Nanobody edits against a Chloroflexota alpha/beta hydrolase

Target, an alpha/beta hydrolase from Chloroflexota: MGFETAHILGHSLGGFIAIDFALTHAETTSSLILADPAVGGFQWSKEVAEAFFVLPHKAANESGVSSARDALLHFPGFLPAMENPRAAPLFRRMITDYSGWHWFHENPVRSLDPPALPRLGEINIPTLIVLGAENSSDHHKVAEVINHGIKDSQLVLIPEAGHVLQLEAPESFMQTVSDFLRTIQAT

Starting nanobody, numbered sequentially along its chain: QVQLQESGGGLVQPGGSLRLSCIASGRTSSIYAMGWFRQVPGKERTFVSGIIWKFEVPYYVNSVKGRFTISRDRAKNTVYLQMNSLKPEDTAVYYCAAKRKRGEYDYWGQGTQVTVSS

The predicted pose of the binder on its target:
Amino acid sequence: MGFETAHILGHSLGGFIAIDFALTHAETTSSLILADPAVGGFQWSKEVAEAFFVLPHKAANESGVSSARDALLHFPGFLPAMENPRAAPLFRRMITDYSGWHWFHENPVRSLDPPALPRLGEINIPTLIVLGAENSSDHHKVAEVINHGIKDSQLVLIPEAGHVLQLEAPESFMQTVSDFLRTIQAT
Amino acid sequence: QVQLQESGGGLVQPGGSLRLSCIASGRTSSIYAMGWFRQVPGKERTFVSGIIWKFEVPYYVNSVKGRFTISRDRAKNTVYLQMNSLKPEDTAVYYCAAKRKRGEYDYWGQGTQVTVSS
């Protein structure tokens, strides 16, 4: 790579990975941008775990990938995308194109132990957290915990957007990220 | 200043249970998180479990997940660690810890011995 440092952006599981990367490679990370993130060590509610992990995995193994995709669409965090006339066709296409690889294979990614949750205070870089206001209560908790754990962080709620906020409110998302990057460059 | 006092340690057989308590006093309104660390003689303290105070969000190291449960009583400024299915490798001095600022755990109790032996 030609860069010594980089800005890191992660959505959902990508946010989990971005946080763990910032904890292990602090010298290479200039800022952190987290969109509807997960974080290591957070225990999902039964409702979220069932809708997002358990039921789609079961459907995949009993009835195949198409049934797993249908089951996944019942995660309540996807409702705003499904009800948004501009986002819904894009979101359905994204889900239809999803291979489902992780439903049939062991996860090769190792999480931190101790997990990221108790270690958030080790992150000393500017951090932006963007959360769809209509996302699940679990995702709201995750965002609030990250915001309180990281010293130099800010949390921005995007109204009328859920778990796929980059499809549901792309202009607001891009403006929020742009404003953040300008602010940290000005300092 | 925050002061922490642990209780509940003791001797149990493998497979047994103990419940540790930690009462916080002093300037407790600014506590961000409380948790438990443990130390085997000759080794450094290691994290076990914690709870984000405001949101009651628990977290654990992998070696204790499913066996240990952390909880709080906000009215009593007390955190509990329910330790089930105890193993000899859980033998350690257990320390309660608290943080008032984002960052590191800044306050520590004196420790309580947990011994798991047949």

All structures and binding effects described here are computed predictions, and none is a measurement.

Round 1. Glu104→Arg, in the binder's CDR3, scores below the starting design, which remains the parent (the best design so far). Glu104 has no steady contact with the target, yet reversing its charge leaves the nanobody without a reliable placement. The contacts do not explain the loss.

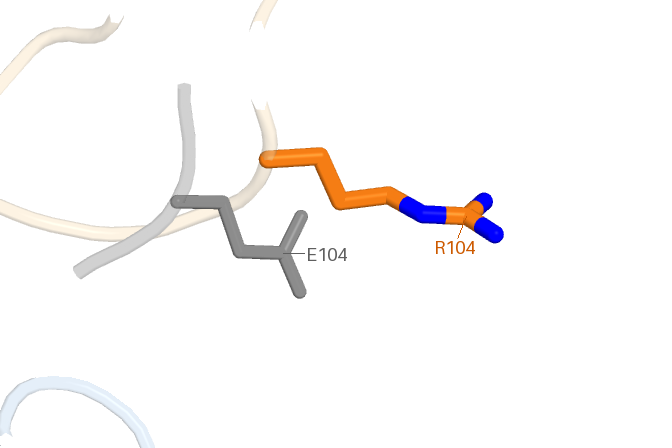
Binder edit Glu104→Arg, with the old side chain gray and the new one orange; target residues, blue in close-ups, are too distant to be drawn here. These views use one predicted model apiece and draw its polar contacts as dashes; the text follows the consensus of the predictions, so the two can differ.

Round 2. Arg102→Gly + Gly103→Arg, both in CDR3, is disfavored by the calculation and is dropped. In the parent, Arg102 rests against target Lys151, while Gly103 has no lasting partner. With the arginine moved one place along, the binding pose is uncertain. Moving the glycine as well may change which shapes the loop can adopt.

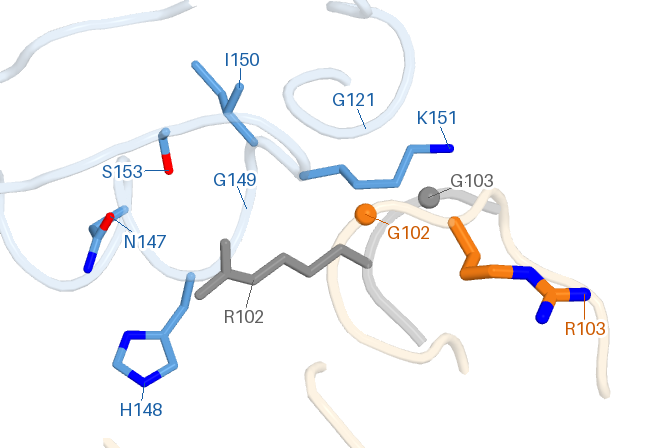
Binder edits Arg102→Gly + Gly103→Arg, with target residues including His148, Gly149 and Lys151.

Round 3. Ile52→Val + Arg102→Met is predicted to bind far more weakly, and the parent stays. Binder Ile52, in CDR2, only grazes target Val145, and binder Arg102 lies against target Lys151. One edit shortens a nonpolar side chain and the other removes a charge, but the model settles on no dependable complex that could show which matters.

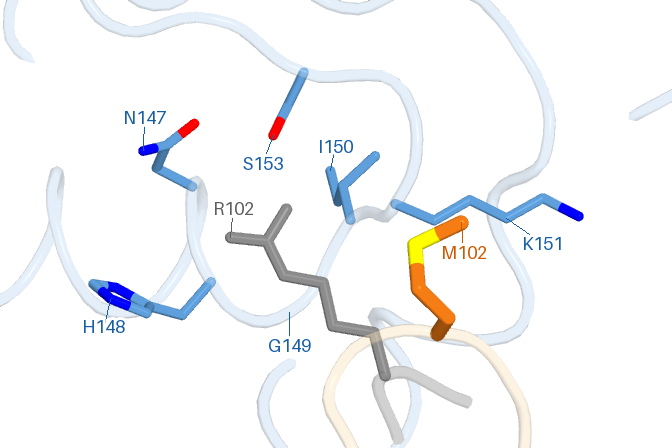
Binder edit Arg102→Met, with target residues Asn147 through Lys151 and Ser153.

Round 4. Tyr59→Phe, in CDR2, is predicted to bind more tightly and becomes the parent. Either ring sits against target Leu117 and Pro118, a nonpolar patch on a helix. Only the hydroxyl is removed, which suggests that this patch prefers a fully nonpolar ring. Elsewhere, binder Lys54 comes into contact with target His148.

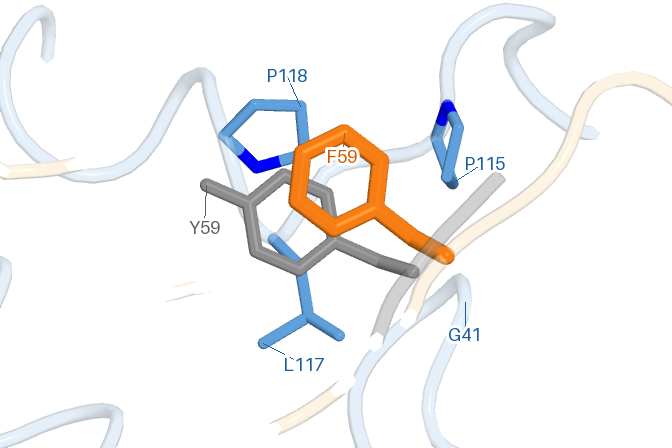
Binder edit Tyr59→Phe, with target Gly41, Pro115, Leu117 and Pro118.

Round 5. Lys99→Arg, in CDR3, is inferior by the score and is not kept. The parent's Lys99 donates a hydrogen bond to the backbone of target Pro118. Arginine keeps the positive charge in a larger, flatter group, but the variant cannot be placed with confidence, so the cause is unclear.

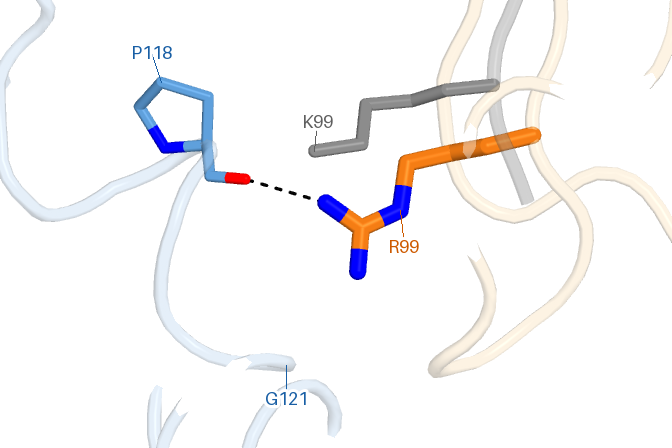
Binder edit Lys99→Arg, with target Pro118 and Gly121.

Round 6. Tyr32→Trp + Asp106→Tyr scores above the parent, and both edits are carried forward. In CDR1, Trp32 retains the tyrosine's hydrogen bond to the backbone of target Leu117 and its packing against target Pro118, His148 and Gly149, while the larger ring also reaches target Val145. In CDR3, Tyr106 brushes target Pro114, where the aspartate had no steady contact. Binder Ala33, Phe47 and Ile52 gain contacts with target Pro118, Pro115 and Leu117, respectively. Binder Val61 leaves target Asp113, and binder Lys99 loses its hydrogen bond to the target backbone. Broader nonpolar packing plausibly accounts for the gain, though neither edit is tested alone.

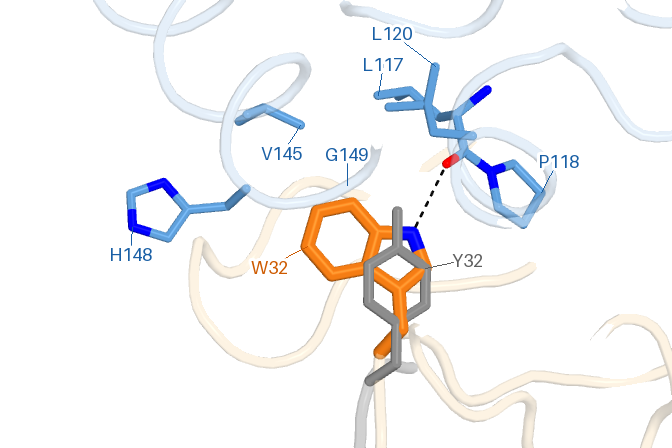
Binder edit Tyr32→Trp, with target Leu117, Pro118, Leu120, Val145, His148 and Gly149.

Round 7. Phe55→Tyr + Phe59→Asn, both in CDR2, scores about level with the parent, which is retained. Binder Phe55 lies along a target helix, across Lys141, Glu144, Val145 and His148. Tyr55 keeps only Lys141 and Glu144 but adds a hydrogen bond to the latter. Binder Phe59 covers target Gly41, Pro115, Leu117 and Pro118, of which the smaller Asn59 reaches only Pro118. The pose shifts: binder Trp32 meets target Glu144, giving up its hydrogen bond and its contacts with target Pro118 and Gly149. Binder Phe47 picks up target Pro118, and binder Lys54 forms a salt bridge with target Glu144. The new polar interactions may offset the lost packing.

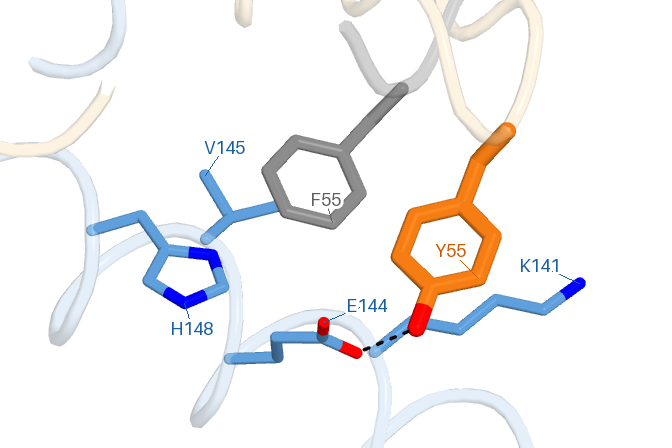
Binder edit Phe55→Tyr, with target Lys141, Glu144, Val145 and His148.

Round 8. Val57→Leu + Pro58→Tyr, in CDR2, is strongly disfavored by the calculation and is discarded. In the parent, Val57 leans on target Phe42, and Pro58 lightly touches Gly41 and Gln43 in the same target loop. No trustworthy pose emerges for the variant. The larger side chains may crowd this loop, or CDR2 may need the rigidity of proline.

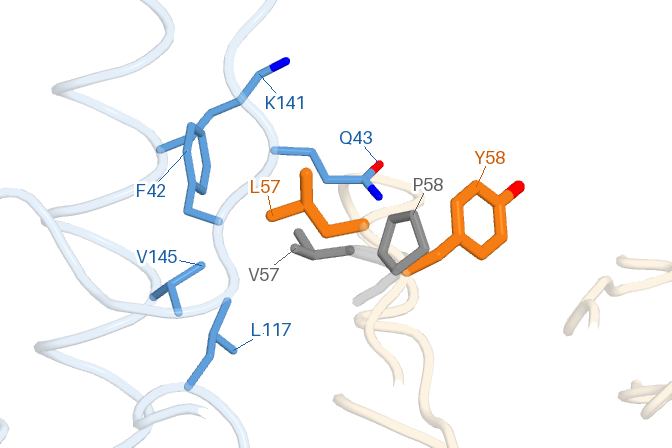
Binder edits Val57→Leu + Pro58→Tyr, with target Phe42, Gln43, Leu117, Lys141 and Val145.

Round 9. Phe55→Asn + Lys99→Asp scores far below the parent and is set aside. The parent's Phe55 covers the target helix around Val145, while its Lys99 now touches target Pro118 and forms a salt bridge with target Glu122. The variant's placement is unresolved. Losing the ring and bringing a negative charge toward Glu122 could each be costly.

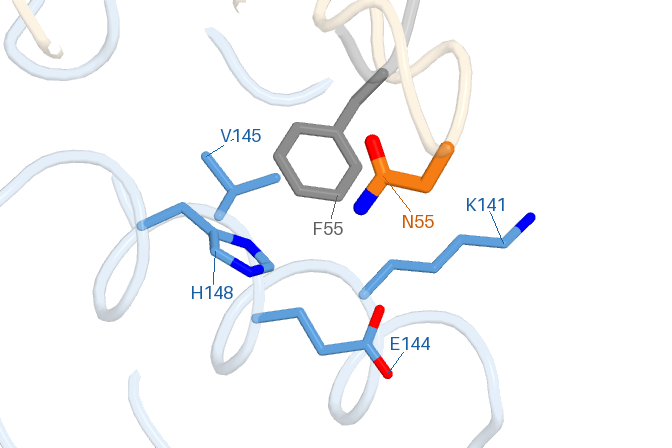
Binder edit Phe55→Asn, with target Lys141, Glu144, Val145 and His148.

Round 10. Phe55→Asp + Pro58→Leu is far inferior by the score, leaving the parent unchanged. Aspartate would put a negative charge near target Glu144 in place of the ring that covers that helix. Leucine replaces the proline at the edge of target Gly41 and Gln43. Either could hurt, but there is no reliable pose to inspect.

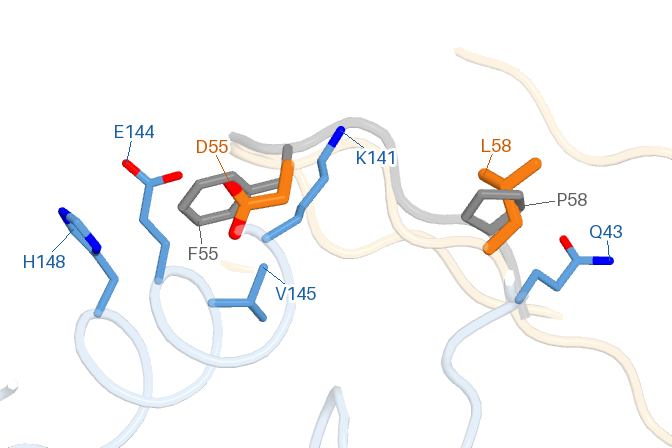
Binder edits Phe55→Asp + Pro58→Leu laid onto the parent's pose, with target Gln43, Lys141, Glu144, Val145 and His148.

Round 11. Phe55→Leu is predicted to bind more weakly, so phenylalanine stays. Binder Leu55 still contacts target Glu144, Val145 and His148. Packing against target Lys141 gives way to a hydrogen bond from the leucine's backbone, and binder Val57 now touches that lysine. This single edit suggests that a broad, flat ring covers the helix better than a smaller, branched side chain, although both are nonpolar.

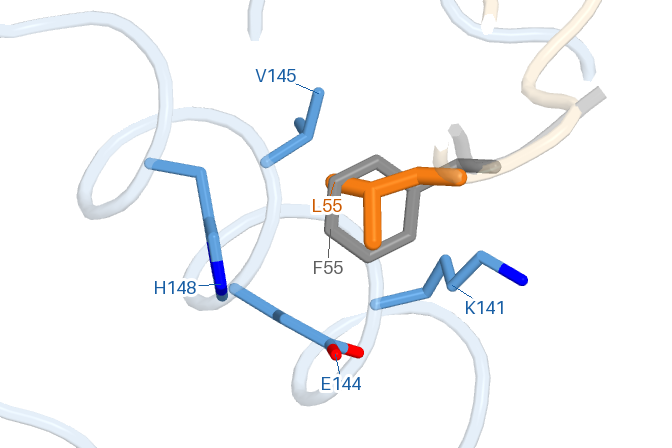
Binder edit Phe55→Leu, with target Lys141, Glu144, Val145 and His148.

Round 12. Lys99→Arg + Lys101→Gln, both in CDR3, is predicted to bind far more tightly and becomes the parent. Binder Arg99 keeps the salt bridge with target Glu122 and the packing against target Pro118, and adds a hydrogen bond to the Pro118 backbone. Binder Gln101 preserves the lysine's hydrogen bond to the backbone of target His148, without the charge. Arginine's ability to engage several acceptors at once may help, but Lys99→Arg alone is disfavored in round 5. Any benefit may therefore depend on Gln101 or on the round 6 edits, and Gln101 could itself supply much of the gain.

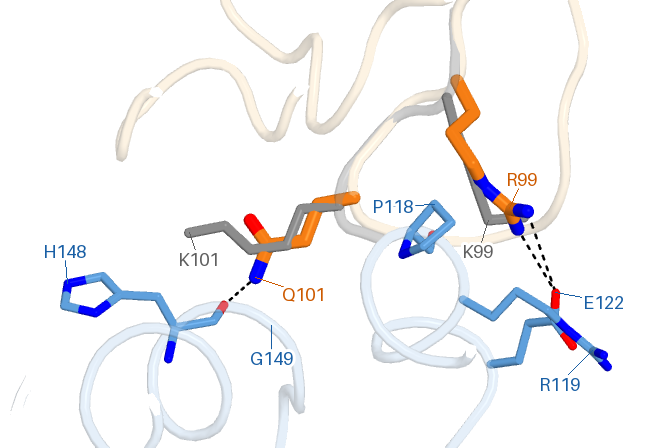
Binder edits Lys99→Arg + Lys101→Gln, with target Pro118, Arg119, Glu122, His148 and Gly149.

Round 13. Ile52→Met + Gln101→Asn scores far below the parent and is dropped. Binder Ile52 sits against target Leu117, and binder Gln101 bonds to the backbone of target His148. The variant has no well-defined pose. Asparagine may be too short to make that bond, and flexible methionine may fit less well than branched isoleucine.

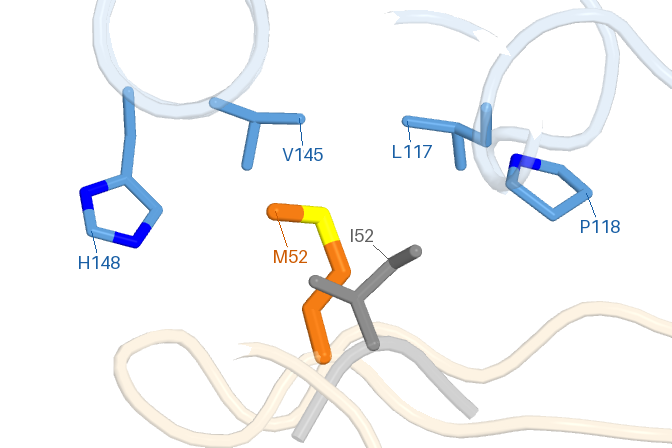
Binder edit Ile52→Met, with target Leu117, Pro118, Val145 and His148.

Round 14. Phe55→Tyr + Arg99→Tyr is heavily disfavored by the calculation, and the parent stands. The edits add a hydroxyl to the ring beside target Glu144 and remove the charge that pairs with target Glu122, and no convincing complex results. Since binder Tyr55 is tolerated in round 7, losing Arg99 is the likelier cause, although that round has a different companion edit and a shifted pose.

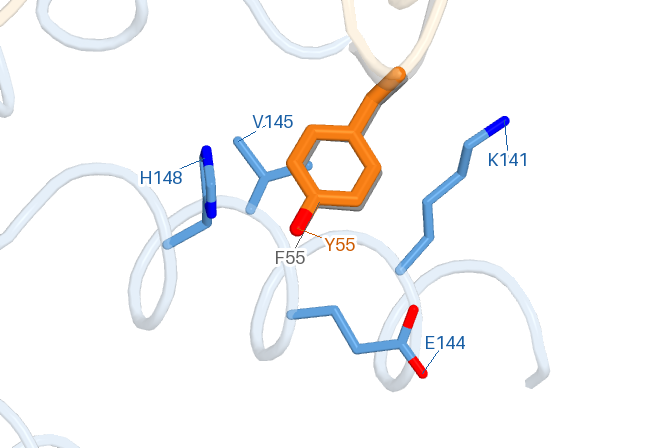
Binder edit Phe55→Tyr, with target Lys141, Glu144, Val145 and His148.

Round 15. Ile52→Val + Arg99→His is predicted to bind much more weakly and is not kept. Binder Val52 still touches target Leu117. Binder His99 keeps the hydrogen bond to the backbone of target Pro118 but no longer packs against it, and the salt bridge with target Glu122 becomes a hydrogen bond. Binder Phe37 and Tyr106 gain packing against target Pro114, and binder Glu104 is no longer close to the like-charged Glu122, but these changes do not compensate. Shorter, mostly neutral histidine is plausibly a poor substitute for arginine. Valine may share the blame, as it also appears in the large loss of round 3.

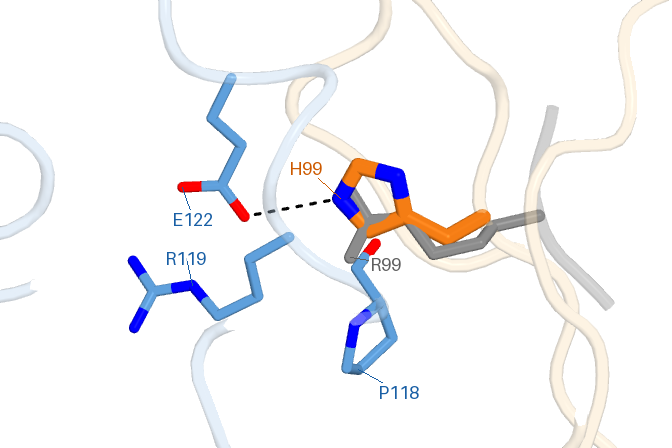
Binder edit Arg99→His, with target Pro118, Arg119 and Glu122.

The best design overall comes from round 12 and carries Tyr32→Trp + Tyr59→Phe + Lys99→Arg + Lys101→Gln + Asp106→Tyr. It scores far above the starting nanobody, and its interface is modelled with confidence.

Final nanobody: QVQLQESGGGLVQPGGSLRLSCIASGRTSSIWAMGWFRQVPGKERTFVSGIIWKFEVPFYVNSVKGRFTISRDRAKNTVYLQMNSLKPEDTAVYYCAARRQRGEYYYWGQGTQVTVSS

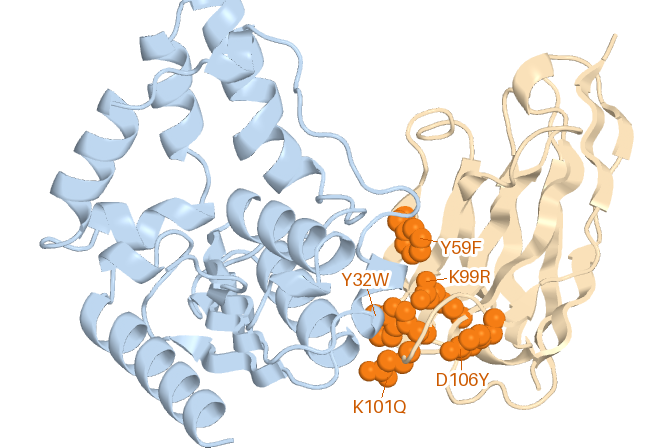
The whole final complex, with the target pale blue, the binder pale orange and the side chains that differ from the start as orange spheres.

Against this target, the predictions favor a binder that covers the nonpolar surface around target Leu117, Pro118 and Val145 with aromatic rings. Binder Trp32 spans both helical stretches and bonds to the target backbone, Phe55 lies along the target helix from Lys141 to His148, and Phe59 covers target Leu117 and Pro118. Binder Ala33, Ile52, Val57 and framework Phe47 complete the nonpolar packing. In CDR3, the favored pairing is a long, positive arginine at 99, reaching target Glu122 and the Pro118 backbone, with a neutral glutamine at 101, reaching the backbone of target His148.

The predictions disfavor leucine at binder position 55 and prefer phenylalanine to tyrosine at 59. Paired edits, which leave individual blame uncertain, also argue against small polar residues at 55, against aspartate, tyrosine or histidine at 99, against shortening Gln101, and against replacing Ile52, Val57 or Pro58. Binder Arg102 and Glu104 end up near like charges, target Lys151 and Glu122 respectively, yet every variant that changes them in the starting design scores lower, so the predictions give no support for simply removing those charges.